# Reading a minibinder interface with GldH

The target is the gliding motility-associated lipoprotein GldH from Aureispira, or possibly one domain of it: MPKTTIKTPQIKTKLNSCSRLFLQWATVFVLCLNLFSCGSVYDETVVIETGTWTSANSIEFEFIIQDTSKLYNIFIEVNHQVDYAYQNIYCLVETFELESRIREESCSLELADSKGNWKSKNCNATDCTRKIPFIIRTQFNREGSHKIIFKQNTREANLEGINSLRLFIETAD

The starting design is a minibinder of 71 residues: NYSPHDPGSPNPEIFEQYRREMAAARAEFRRKMREWEERVARGEATEEEADQLAAEPNEFKKRLIAKLSAQ

The site consists mostly of target loops, including Val82 to Gln87, Ala112 to Trp118, and Arg155 with Glu156. Strand residues such as Gln81, Tyr90 and Glu160 complete it. The binder presents an N-terminal loop and two helices.

All structures and binding outcomes here are computer predictions, not measurements. Each mutant changes one binder residue in the incumbent, the best design so far, and is compared with it.

## Lysine 61 to proline

We begin with lysine 61 to proline, for which predicted binding worsens sharply. In helix 2, Lys61 rests against target Gly116 and hydrogen-bonds to its backbone. With proline, the model cannot place the binder reliably. Proline has no hydrogen to donate and tends to disrupt helices, and either could contribute.

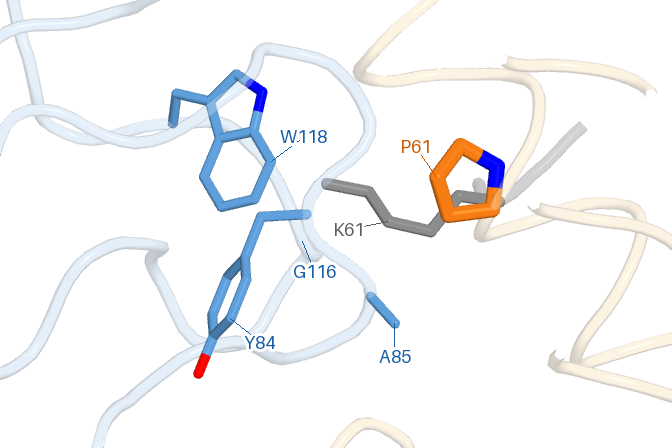
Lysine 61 to proline, with the old side chain gray, the new one orange, and target Tyr84, Ala85, Gly116 and Trp118 blue. In every panel, a dashed line is a polar contact in that particular model; the discussion ignores those that don't recur across predictions.

## Histidine 5 to phenylalanine

Given histidine 5 to phenylalanine, the model expects improved binding. His5, in the binder's loop, hydrogen-bonds to the backbone of target Gln87, Asp113 and Ser114. Phenylalanine gives up these side-chain bonds but keeps the backbone-to-backbone bond with Gln87, and nestles among Ala85, Tyr86, Gln87, Ala112 and Gly116. Burying a nonpolar ring here appears to outweigh the polar contacts lost. This mutant becomes the incumbent.

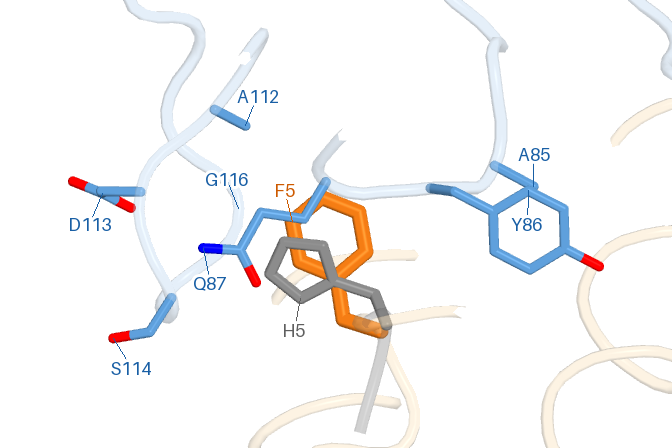
Histidine 5 to phenylalanine, with target Ala85, Tyr86, Gln87, Ala112, Asp113, Ser114 and Gly116.

## Lysine 62 to tyrosine

With lysine 62 to tyrosine, the binder's predicted hold loosens greatly. Lys62, in helix 2, lies against target Asn117 and hydrogen-bonds to it, whereas tyrosine only grazes Lys115. A flexible chain can probably reach a partner that a rigid ring cannot. Lysine stays.

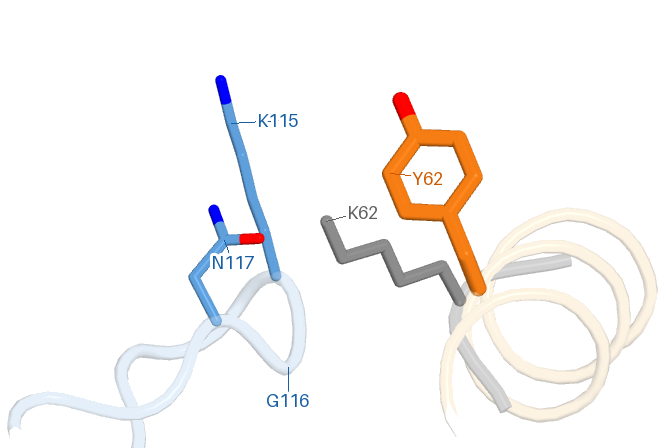
Lysine 62 to tyrosine, with target Lys115, Gly116 and Asn117.

## Phenylalanine 5 to leucine

The phenylalanine 5 to leucine mutant is predicted to bind less strongly than the incumbent. Leucine makes no lasting contact with the target, losing both the ring's packing and the backbone bond to Gln87. Histidine and phenylalanine both engage here, which suggests that a flat ring matters and hydrophobicity alone is not enough. Phe5 stays.

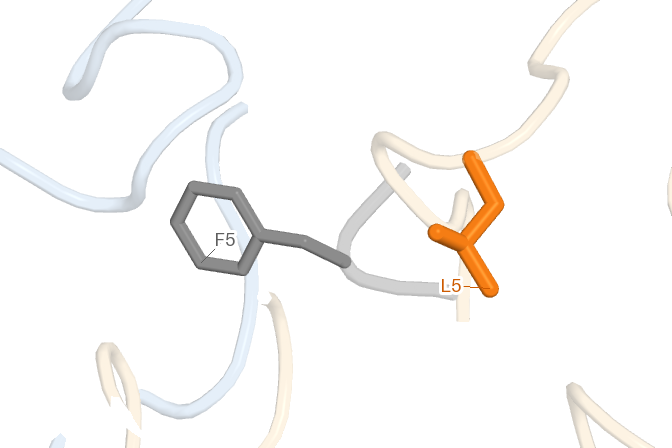
Phenylalanine 5 to leucine, with the old binder laid onto the new pose and no target residue close enough to draw.

## Lysine 61 to phenylalanine

Next is lysine 61 to phenylalanine, and computed binding falls steeply. The ring touches target Ala85, Tyr86, Gly116 and Trp118, but cannot replace lysine's hydrogen bond to the Gly116 backbone. Binder Asn58 picks up a bond to that backbone, while binder Arg26 loses target Gln81 and Glu160. Broader packing seems a poor substitute for a charged donor at position 61, and the mutation is dropped.

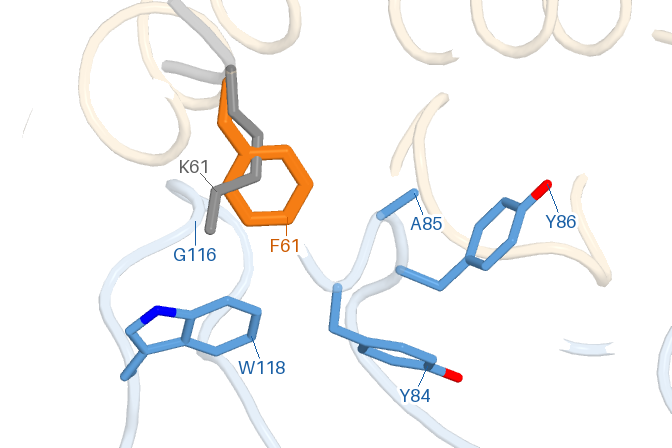
Lysine 61 to phenylalanine, with target Tyr84, Ala85, Tyr86, Gly116 and Trp118.

## Arginine 30 to asparagine

Given arginine 30 to asparagine, expected binding is much diminished. From helix 1, Arg30 hydrogen-bonds to target Gln81 and forms a salt bridge with Asp83. The mutant has no dependable modelled position on the target, so we cannot read its contacts. Asparagine is short and neutral, and presumably cannot maintain the link to Asp83. Arginine remains.

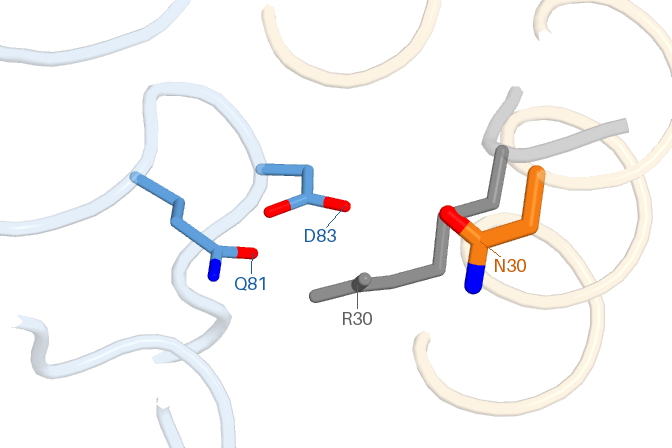
Arginine 30 to asparagine, with target Gln81 and Asp83.

## Lysine 61 to arginine

With lysine 61 to arginine, the modelled hold on the target tightens. Arginine keeps the hydrogen bond to the backbone of target Gly116, adds one to the backbone of Val82, and lies against Trp118. Binder Asn58 also gains a hydrogen bond to Trp118. The guanidinium group likely suits this spot because it donates in several directions, bridging two target loops, and offers a flat face to an aromatic ring. Arg61 joins Phe5 in the incumbent.

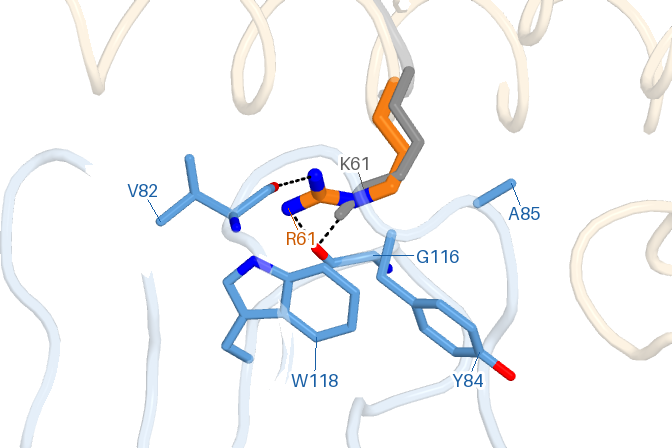
Lysine 61 to arginine, with target Val82, Tyr84, Ala85, Gly116 and Trp118.

## Arginine 26 to asparagine

For arginine 26 to asparagine, the prediction is weaker binding than the incumbent's. Arg26, in helix 1, forms a salt bridge with target Asp83, hydrogen-bonds to its backbone and to Gln81, and touches Glu160. Asparagine retains only the backbone bond and packing at Asp83. This acidic patch appears to favor arginine's charge and reach, so Arg26 stays.

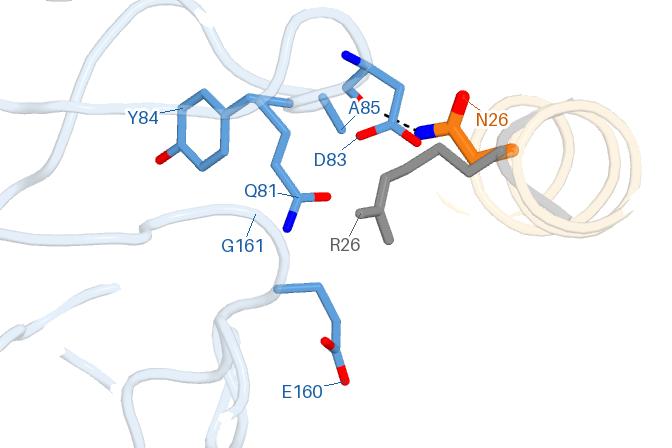
Arginine 26 to asparagine, with target Gln81, Asp83, Tyr84, Ala85, Glu160 and Gly161.

## Glutamate 37 to leucine

We turn to glutamate 37 to leucine, where predicted binding worsens. Glu37, in helix 1, merely brushes target Thr126, and leucine has no persistent partner. Farther away, binder Phe5 loses target Ala85 and binder Pro7 loses Tyr90, while binder Ser3 gains a hydrogen bond to Gln87. The local contacts do not explain the result. Glutamate is kept.

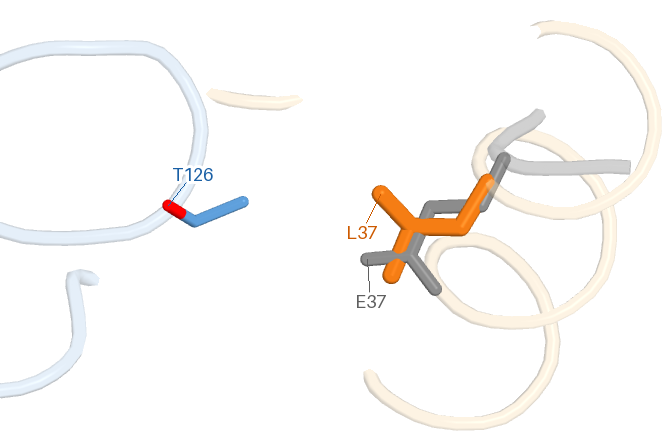
Glutamate 37 to leucine, with target Thr126.

## Phenylalanine 15 to aspartate

Given phenylalanine 15 to aspartate, the model expects diminished binding. Phe15, in helix 1, sits against target Tyr86 and Arg155. Aspartate trades this packing for a salt bridge with Arg155, but the backbone bonds from binder Pro7 and Ser9 to that arginine disappear, and binder Arg19 ends up near its like charge. A new salt bridge can thus accompany a net loss, perhaps because the ring holds Arg155 in position for the loop. Phe15 stays.

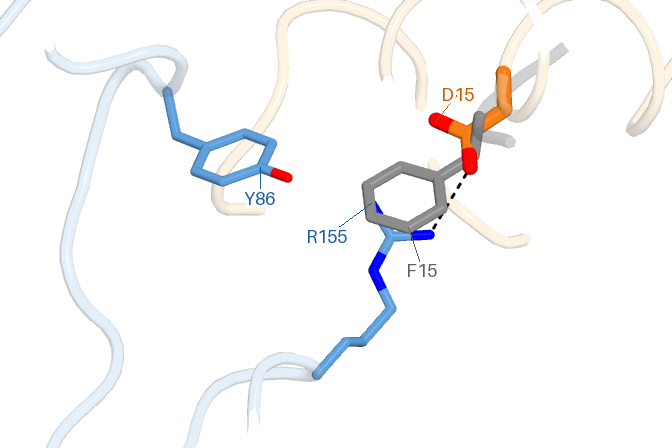
Phenylalanine 15 to aspartate, with target Tyr86 and Arg155.

## Serine 9 to glycine

With serine 9 to glycine, the predicted hold is essentially unchanged. This loop residue hydrogen-bonds to target Arg155 through its backbone, which glycine does too, so the serine side chain looks dispensable. With no clear gain, the incumbent keeps serine.

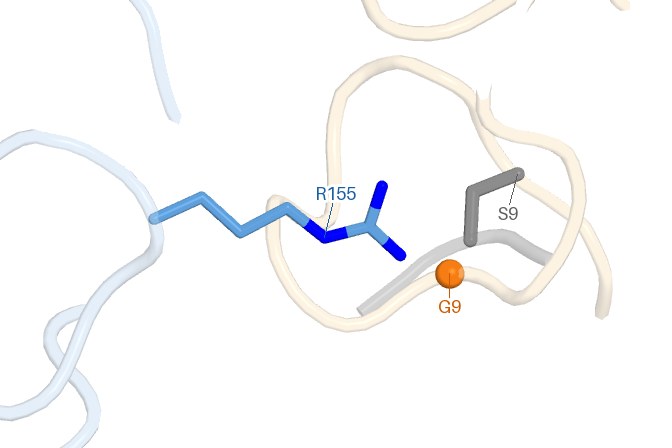
Serine 9 to glycine, with target Arg155.

## Proline 57 to phenylalanine

The proline 57 to phenylalanine mutant is computed to bind more strongly than the incumbent. Both side chains meet target Asp83 from helix 2. Binder Arg26 gains a bond to the backbone of target Glu160, and binder Lys62 reaches Lys115. However, Arg26 and Arg30 release target Gln81, and binder Asn58 releases Trp118. These mixed changes give no clear explanation, though a larger surface or a more regular helix might help. Phe57 is carried forward.

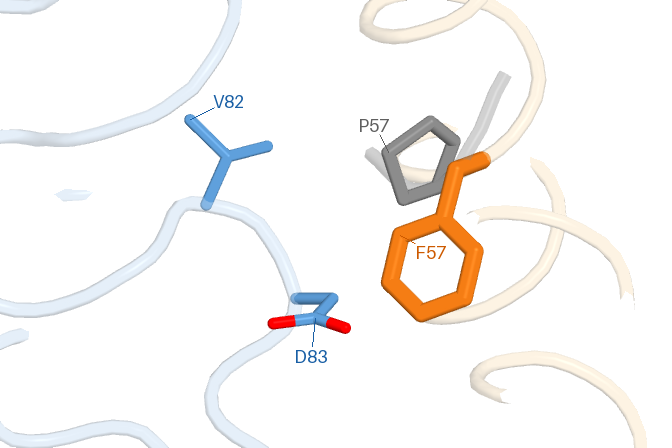
Proline 57 to phenylalanine, with target Val82 and Asp83.

## Arginine 61 to isoleucine

Now consider arginine 61 to isoleucine: predicted binding deteriorates badly. The backbone bonds to target Val82 and Gly116 vanish along with the Trp118 contact, and isoleucine finds no stable replacement. Binder Tyr18 also loses its packing against target Ala85. As with phenylalanine, the missing donor group is a likely cause. Arginine is retained.

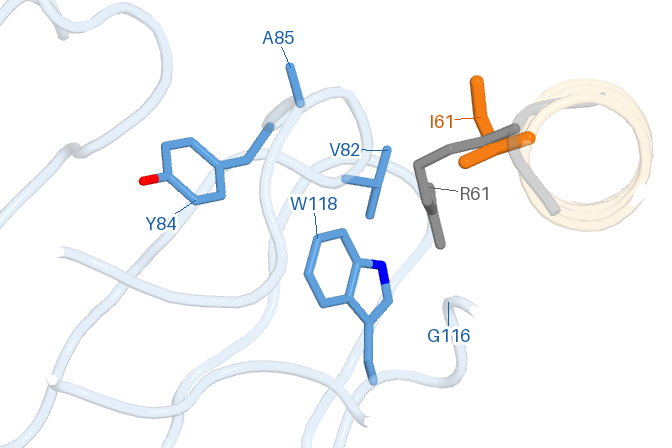
Arginine 61 to isoleucine, with target Val82, Tyr84, Ala85, Gly116 and Trp118.

## Arginine 26 to glutamate

Given arginine 26 to glutamate, the model expects far weaker binding. Arg26 now bonds to the backbones of target Asp83 and Glu160, alongside its salt bridge with Asp83. Glutamate only skims Asp83 and Ala85, and binder Met22 loses target Ala85. Repulsion from the acidic patch plausibly adds to the cost of the lost bonds. Arg26 stays.

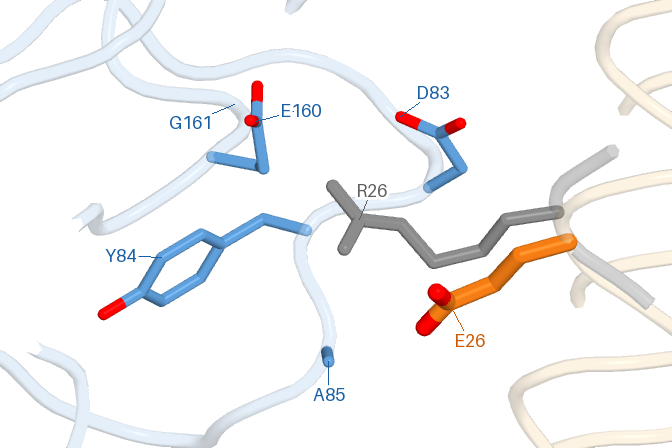
Arginine 26 to glutamate, with target Asp83, Tyr84, Ala85, Glu160 and Gly161.

## Alanine 54 to tyrosine

With alanine 54 to tyrosine, the computed hold loosens. Ala54, in helix 2, touches target Ala125. Tyrosine keeps that contact, reaches Val82 and hydrogen-bonds to Trp118. However, binder Arg61 loses its bond to the Val82 backbone, and binder Gly8 its bond to target Arg155. The bulky ring may gain its contacts by disturbing more valuable ones. Alanine remains.

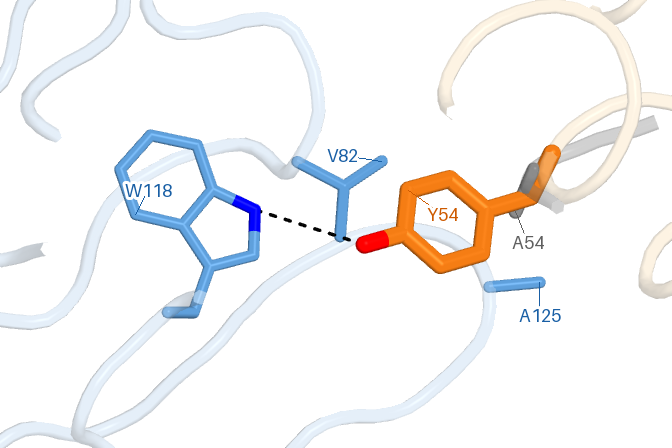
Alanine 54 to tyrosine, with target Val82, Trp118 and Ala125.

## Arginine 61 to valine

The arginine 61 to valine mutant is predicted to bind less strongly than the incumbent. Valine has no sustained target contact, and is presumably too short and nonpolar to replace arginine at Val82, Gly116 and Trp118. The loss is milder than with isoleucine, a difference the contacts do not clearly explain. Arg61 stays.

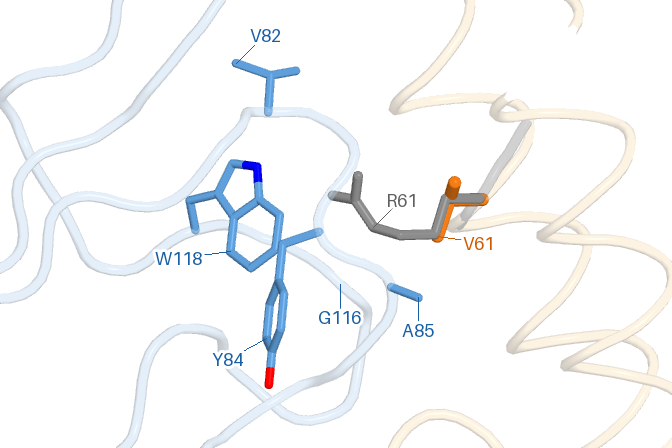
Arginine 61 to valine, with target Val82, Tyr84, Ala85, Gly116 and Trp118.

## Isoleucine 65 to alanine

For isoleucine 65 to alanine, modelled binding worsens. Ile65, in helix 2, lightly touches target Ser114, Lys115 and Gly116, while alanine makes no consistent contact. Binder Phe5 also loses target Ala112 and Trp118, and binder Gly8 its bond to Arg155. Isoleucine may therefore help by supporting the binder's loop, and it is kept.

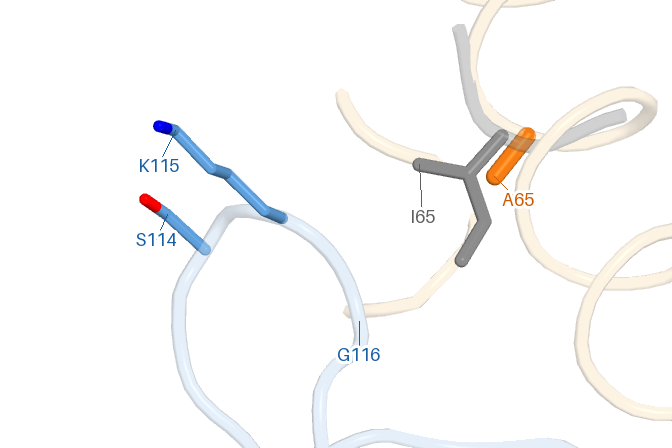
Isoleucine 65 to alanine, with target Ser114, Lys115 and Gly116.

## The best design

The best design combines histidine 5 to phenylalanine, lysine 61 to arginine and proline 57 to phenylalanine. It is predicted to bind far better than the starting design, with a confidently modelled interface.

Its sequence is: NYSPFDPGSPNPEIFEQYRREMAAARAEFRRKMREWEERVARGEATEEEADQLAAEFNEFRKRLIAKLSAQ

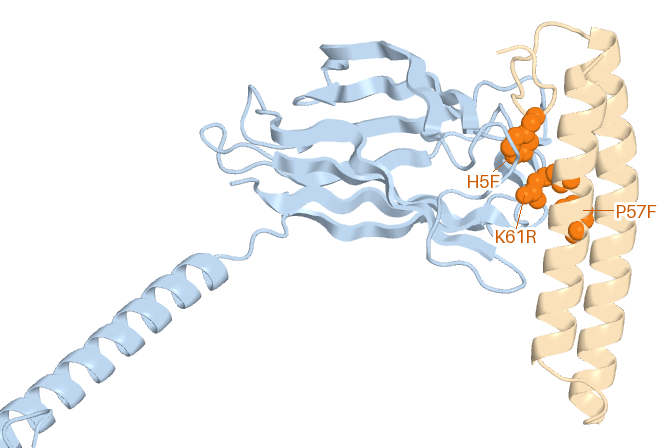
The whole final complex, with the target pale blue, the binder pale orange and the side chains that differ from the start as orange spheres.

## What this target wants from a binder

The predictions favor aromatic rings on either side of the binder's N-terminal loop contacts: Phe5 between the target loops bearing Tyr86 and Ala112, and Phe15 against Tyr86 and Arg155. That loop meets Arg155 through its backbone, and position 9 accepts serine or glycine.

They also favor long, positive side chains. Binder Arg26 and Arg30 face the target's acidic Asp83 and Glu160, and binder Lys62 reaches Asn117. At position 61, arginine does best of those tried, linking the backbones of target Val82 and Gly116 beside Trp118.

Around these anchors, the model prefers phenylalanine to proline at 57, a small alanine at 54, isoleucine at 65 and, for unclear reasons, glutamate at 37. It disfavors nonpolar residues at 61, asparagine at 26 or 30, acids at 15 or 26, leucine at 5, and tyrosine at 54 or 62, even where such a residue brings new contacts of its own.